Swapping side chains on a minibinder against a Shewanella DUF2057 protein

A methionine projects from a helix near the C-terminus of the target, a DUF2057 domain-containing protein from Shewanella. Around it lie leucines, an arginine and a neighboring patch of β-strands, and a helical minibinder of 68 residues is modelled against this surface. However plausible they look, all the structures and binding effects here are computed, and none is measured.

Target sequence: MRTTLFSKILVGASFIISTMTISMTTTAATLKGTETLNVVSINGQAIKTIKPVQLPEGKVLVEVRYQDLFSYRADDNGTWIKSEPLFFILDVATQSDYQISTPELASEADAKRFINNPRIQLSVDGTTPQLLALQNNRQLMAGLLLSHAAK

Starting binder: QDEEDEEEEDEEFRFSWEQAIILSKLISLIRHIIHSGDANEDAIDRLFDTFEYNESLITSVIQYLMKQ

This is the structural model for those sequences.
Amino acid sequence: MRTTLFSKILVGASFIISTMTISMTTTAATLKGTETLNVVSINGQAIKTIKPVQLPEGKVLVEVRYQDLFSYRADDNGTWIKSEPLFFILDVATQSDYQISTPELASEADAKRFINNPRIQLSVDGTTPQLLALQNNRQLMAGLLLSHAAK
Amino acid sequence: QDEEDEEEEDEEFRFSWEQAIILSKLISLIRHIIHSGDANEDAIDRLFDTFEYNESLITSVIQYLMKQ
């Protein structure tokens, strides 16, 4: 009864963490954010570039973060408005170009309202954007668990 | 002194062992929530209390649930 179950669990955990890096080598599509809506990670793999990010085909976990600097006068350094890490699940089709953006957020107040109920625009291949809700990791986990429990 | 390199190995082993225990608890809690149909805020809080500071584990579990 000793380490057999432990070994299976440990291998499973290591497999999940280790193999995600390799999975990113199969390119299906691209994702582009904006200067204020940055793509932070894909399937848990950190993104270190602002260029369009290559996506694998299928269900992909996208992590983003909103940040913008609001300055009303030349004599003030401005106020940064930053979100927590936010997530959405994208069902990626091969050779599609995805673009995400916020609605126009002209003021600090607009940005704070956005952060409280973050909804972004998703465009596929330059088509009319659709509204997409973002969730933090707790909200996403809760939603996935509730979906599985309803079955 | 030379055994300090073993400390790195011991940390890996000890860290992996603690992660295995945490992962076992997470899997058990997830199975209970799904099987019982009692997914609620308290159950979610217990899950995050178990692994809240390990974002890579949270991400891995989310990816697992996405594929279910």

At the start, the binder's Phe48, Phe51, Val61 and Ile62 surround that methionine, the target's Met141. Binder Asp45 and Glu52 form salt bridges with target Arg138, while binder Met66 reaches the strands. Each mutant is made from the best design so far, the incumbent, and compared with it. All swaps are in the binder.

1. I21R+S28R puts two arginines in helix 2, where neither Ile21 nor Ser28 has a lasting contact with the target. The pair is predicted to stabilize the complex and is carried forward. The arginines make no lasting contact either, but the binder repositions, gaining a backbone hydrogen bond between its Glu41 and target Arg138, and a contact between its Met66 and target Leu144. Any benefit is probably indirect.

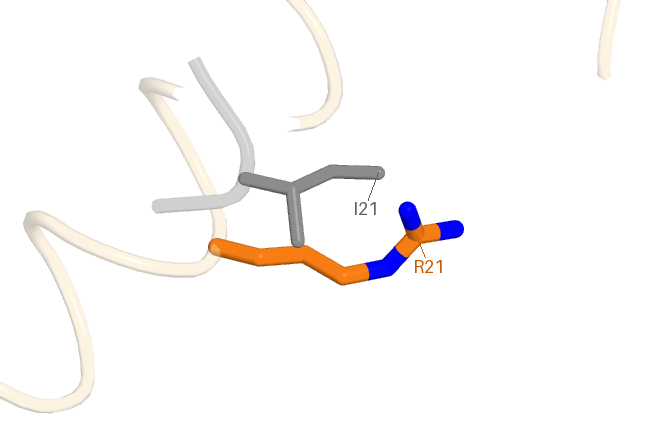
I21R, with no target residue near enough to draw; close-ups show old side chains in gray, new ones in orange and target residues in blue. The close-ups each come from a single predicted structure, whose polar contacts are dashed; the discussion ignores those that don't recur across predictions.

2. L23M+Q63L alters Leu23, which touches target Ala13, and Gln63, which lies against target Asn43 and Leu61. The prediction is essentially unchanged, so the incumbent stays. Met23 loses its contact and the Glu41 hydrogen bond disappears, while Leu63 keeps both of the glutamine's partners. Position 63 seems not to depend on a polar amide.

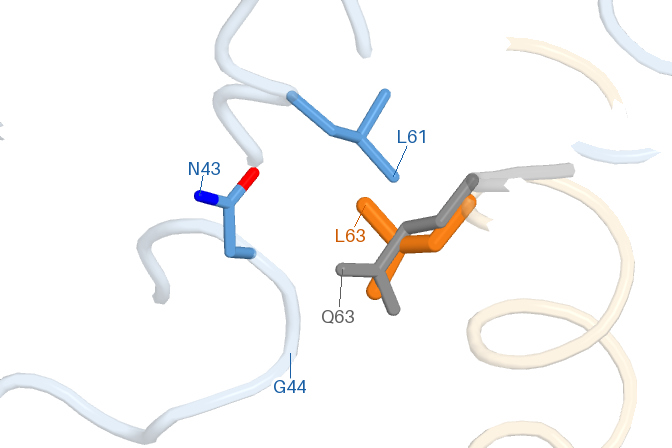
Q63L beside target Asn43, Gly44 and Leu61.

3. F48W+M66H changes two well-connected residues. Phe48 rests on target Asn137, Arg138 and Met141; Met66 touches target Lys59, Val60, Leu61, Ile89 and Leu144, with a backbone hydrogen bond to Lys59. This mutant comes out far behind in the prediction and is dropped. It has no reliable placement on the target. Tryptophan may be too bulky, or histidine too polar for the greasy strand patch.

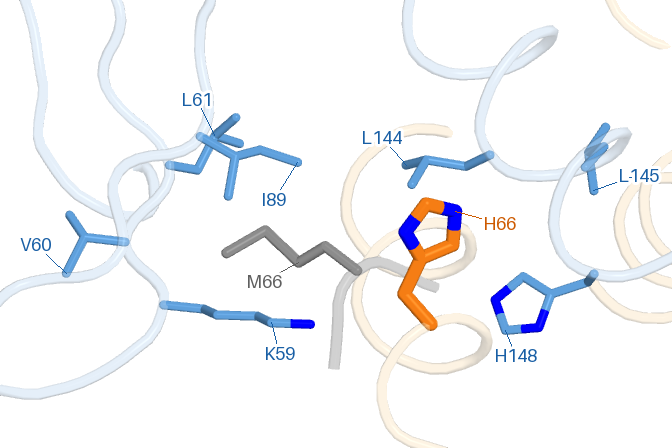
M66H, overlaid on the earlier pose, among target Lys59, Val60, Leu61, Ile89 and Leu144.

4. D10A+E11V removes two acids from helix 1, neither in steady contact with the target. The mutant comes out ahead in the prediction and becomes the incumbent. The binder sits differently, yet Ala10 and Val11 also lack steady partners, so contacts do not explain the gain. Less repulsion within this very acidic stretch is one possibility.

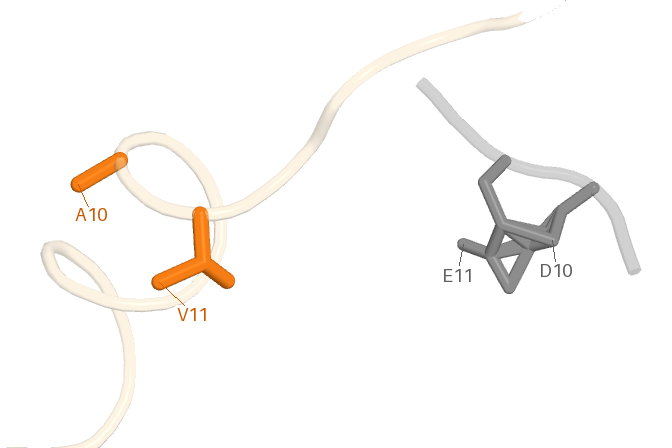
D10A+E11V, with the old binder overlaid on the new pose and no target residue in range.

5. I62L+K67A acts on helix 4, where Ile62 contacts target Leu61, Asn137, Leu140 and Met141, and Lys67 only grazes target Thr19 and Lys59. Together the swaps are predicted to stabilize the complex, and both are kept. In an adjusted pose, Leu62 trades target Leu61 for Phe87 and retains the other partners, while Ala67 has none. Leucine branches farther from the backbone and may fit this hollow better, though removing a positive charge near target Lys59 could also help.

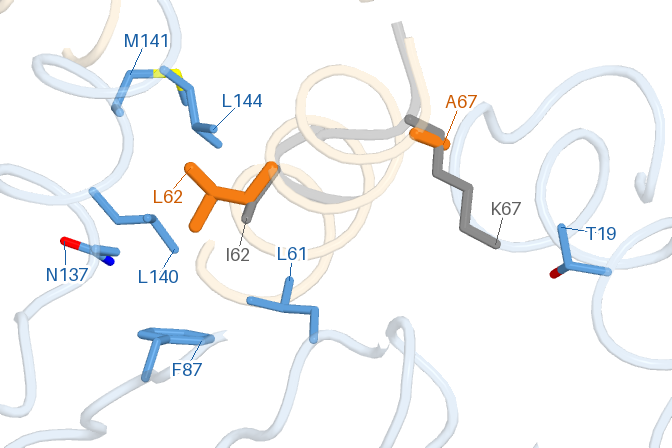
I62L+K67A with target residues including Thr19, Leu61, Phe87, Leu140 and Met141.

6. E4D+E55R shortens Glu4, which has no regular partner, and reverses the charge of Glu55, which brushes target Pro85. The pair is predicted to destabilize the complex strongly and is discarded. The binder moves, Arg55 forms a salt bridge with target Glu63, and Leu62 regains target Leu61; Asp4 remains unengaged. These contacts do not account for the loss, and a new salt bridge evidently guarantees nothing.

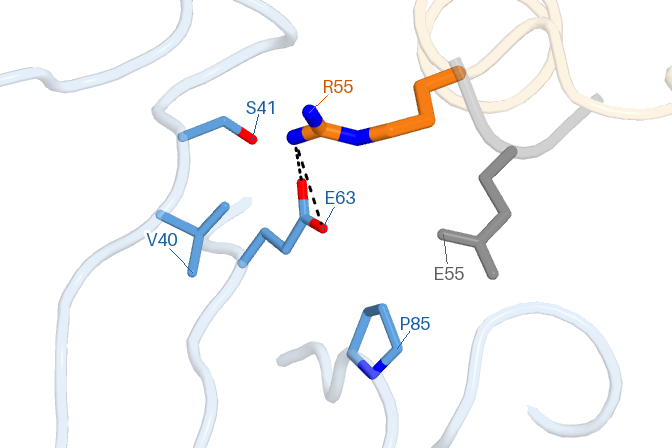
E55R near target Val40, Ser41, Glu63 and Pro85.

7. E8K+F51R brings positive charge to Glu8, which makes no steady contact, and to Phe51, which leans on target Met141. In the prediction the mutant falls far behind, leaving the incumbent in place. Neither new residue holds on to the target, although the displaced binder adds a contact between its Ala39 and target Leu145. Losing an aromatic cover for Met141 is the likelier cause.

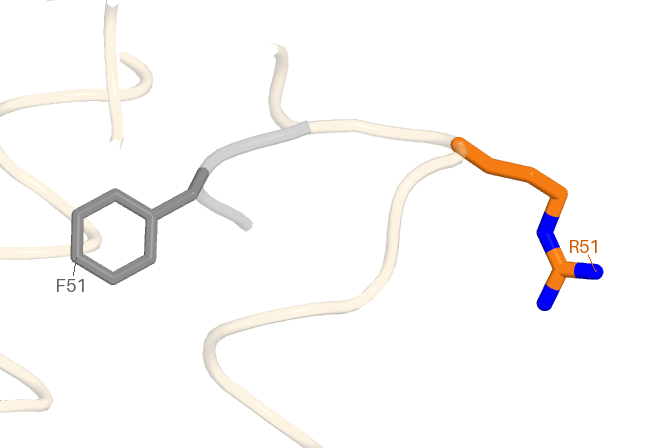
F51R, with the old binder overlaid on the new pose and no target residue close enough to show.

8. I44Y+E55I replaces Ile44, which sits against target Arg138 and Ala142, and Glu55, at the edge of target Pro85. Severe destabilization of the complex is predicted, and neither swap is kept. The binding geometry becomes uncertain. Tyrosine may not fit where the helices approach so closely, but the loss of Glu55 could matter as well.

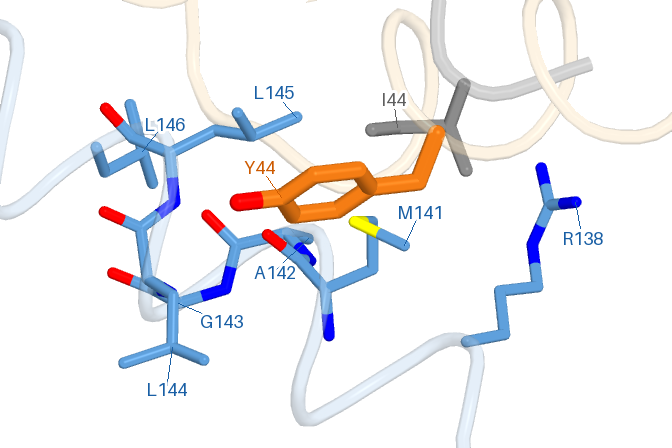
I44Y, overlaid on the earlier pose, facing target Arg138, Met141, Ala142 and Leu145.

9. D2E+D5N makes conservative swaps in the N-terminal loop, where neither aspartate engages the target steadily. The mutant comes out level in the prediction, and the incumbent remains. Despite some movement of the binder, Glu2 and Asn5 find no lasting partners, as expected of a tail outside the interface.

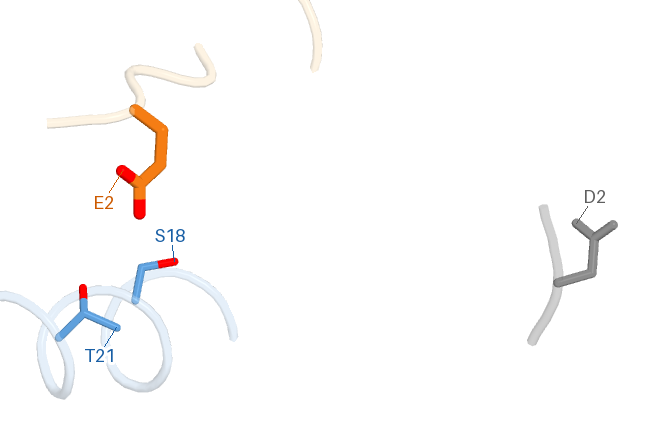
D2E near target Ser18 and Thr21, with the old binder overlaid on the new pose.

10. E12D+F13L shrinks two loop residues that have no regular contact with the target. Predicted stability hardly changes, so the swaps are left behind. Both positions stay unengaged, and a rearranged pose gives binder Glu41 a salt bridge with target Arg138, without evident net benefit.

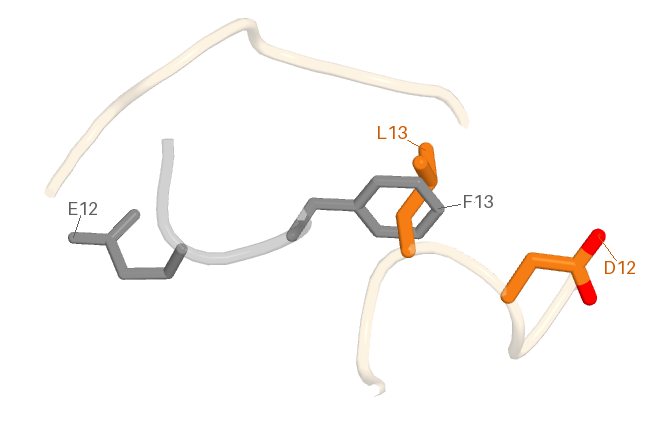
E12D+F13L, with the old binder overlaid on the new pose and no target residue nearby.

11. L62Y+Y64T changes Leu62, nestled among target Phe87, Asn137, Leu140 and Met141, and Tyr64, which has no steady partner. The prediction puts this mutant far behind, and it is set aside. No trustworthy pose emerges. A hollow that accepts isoleucine and leucine may be too tight for tyrosine, although threonine could also weaken helix 4.

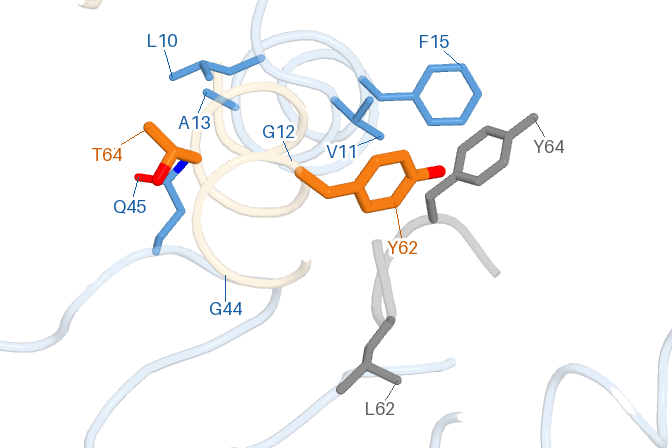
L62Y+Y64T, overlaid on the earlier pose, with target residues including Leu10, Phe15, Gly44 and Gln45.

12. L47M+E55L swaps Leu47, a neighbor of target Met141, and Glu55, with its glancing contact to target Pro85. These are predicted to destabilize the complex greatly, so the incumbent stands. The mutant cannot be placed with confidence. Arginine, isoleucine and leucine at 55 have now all accompanied large losses, hinting that the glutamate matters, perhaps by favoring the start of helix 4. Each came with another swap, however.

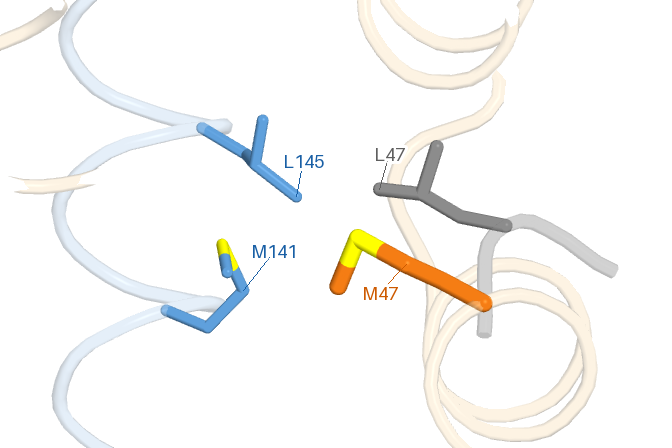
L47M next to target Met141 and Leu145.

13. A20L+E41D enlarges Ala20, which has no lasting target contact, and shortens Glu41, which only skims target Arg138. This mutant comes out ahead in the prediction and takes over as incumbent. As the binder resettles, Asp41 makes both a salt bridge and a backbone hydrogen bond with Arg138, while Leu20 finds no partner. The shorter acid may hold the arginine more precisely, though Leu20 could contribute through the binder's own fold.

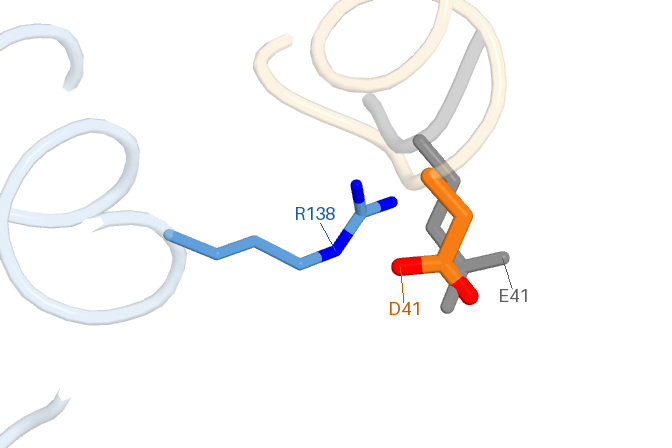
E41D alongside target Arg138.

14. W17P+Y64W replaces two aromatics, neither of which contacts the target consistently. The prediction is close to a tie, and the incumbent is retained. Pro17 stays unengaged and Trp64 reaches target Ile16. In the altered pose, binder Thr59 meets target Phe87 while binder Val61 leaves target Met141, so gains and losses may cancel.

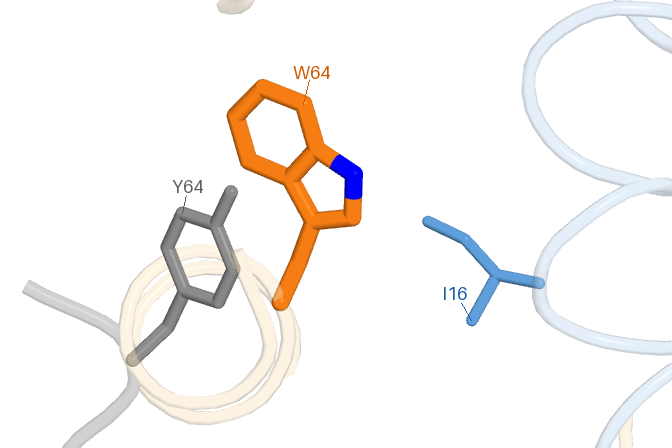
Y64W near target Ile16, with the old binder overlaid on the new pose.

15. V61A+M66R trims Val61, which touches target Met141, and puts a charge in place of Met66, which lies across target Lys59, Val60, Leu61 and Ile89. A large destabilization of the complex is predicted, and the mutant is dropped. Its position on the target is unresolved. Like histidine earlier, arginine probably suits this largely nonpolar patch poorly, and alanine may leave a gap beside Met141.

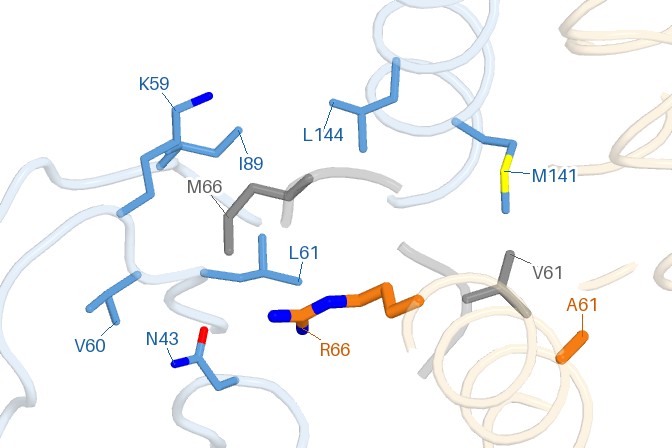
V61A+M66R, overlaid on the earlier pose, with target Lys59, Val60, Leu61, Ile89 and Met141.

16. I33M+L65E alters Ile33, which meets target Leu145, and Leu65, which contacts target Leu144, Leu145 and His148 and forms a backbone hydrogen bond with that histidine. The mutant trails far behind in the prediction and is not kept. No dependable pose is found. Burying a carboxylate against two leucines would be costly, though Met33 may share the blame.

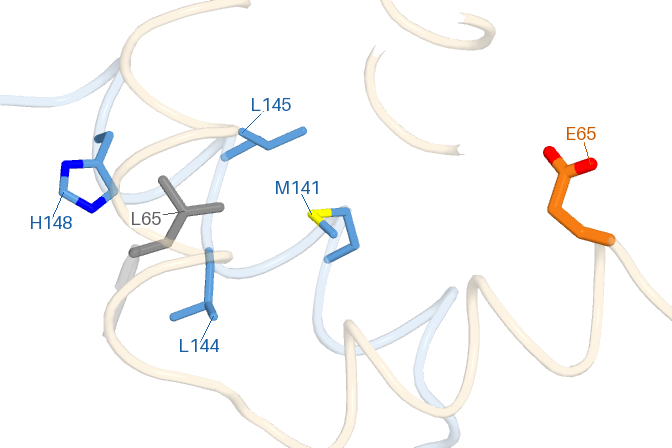
L65E, overlaid on the earlier pose, facing target Met141, Leu144, Leu145 and His148.

The best design overall is mutant 13, which carries D10A+E11V+A20L+I21R+S28R+E41D+I62L+K67A. It comes out far ahead of the start in the prediction, with a confidently modelled interface.

Final binder: QDEEDEEEEAVEFRFSWEQLRILSKLIRLIRHIIHSGDANDDAIDRLFDTFEYNESLITSVLQYLMAQ

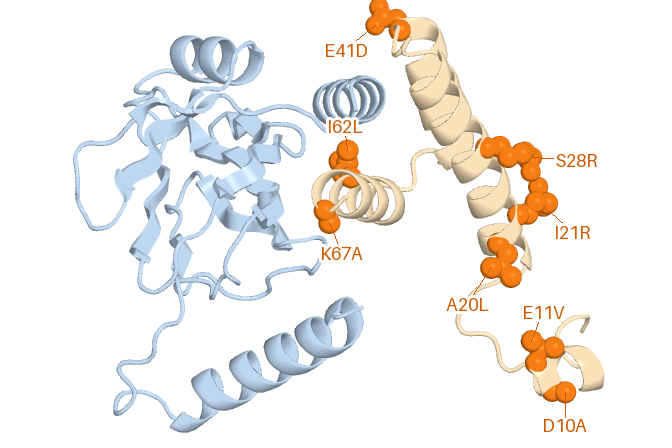
The final complex, with the target in pale blue, the binder in pale orange and side chains that differ from the start as orange spheres.

Since the swaps came in pairs, what this target wants must be inferred. The predictions favor a close hydrophobic collar around target Met141, built from the binder's Leu47, Phe48, Phe51, Val61 and Leu62. They also favor aliphatic side chains at binder positions 33, 34, 44 and 65 along the same target helix, and a flexible, nonpolar Met66 on the strands. Target Arg138 is best met by acids, here the binder's Asp41 and Asp45, and Glu55 appears worth keeping. The predictions disfavor charged or polar replacements at 51, 65 and 66, and larger aromatics at 44, 48 and 62. Outside the interface there is more freedom, and swaps in helices 1 and 2 can improve predicted binding without steadily touching the target.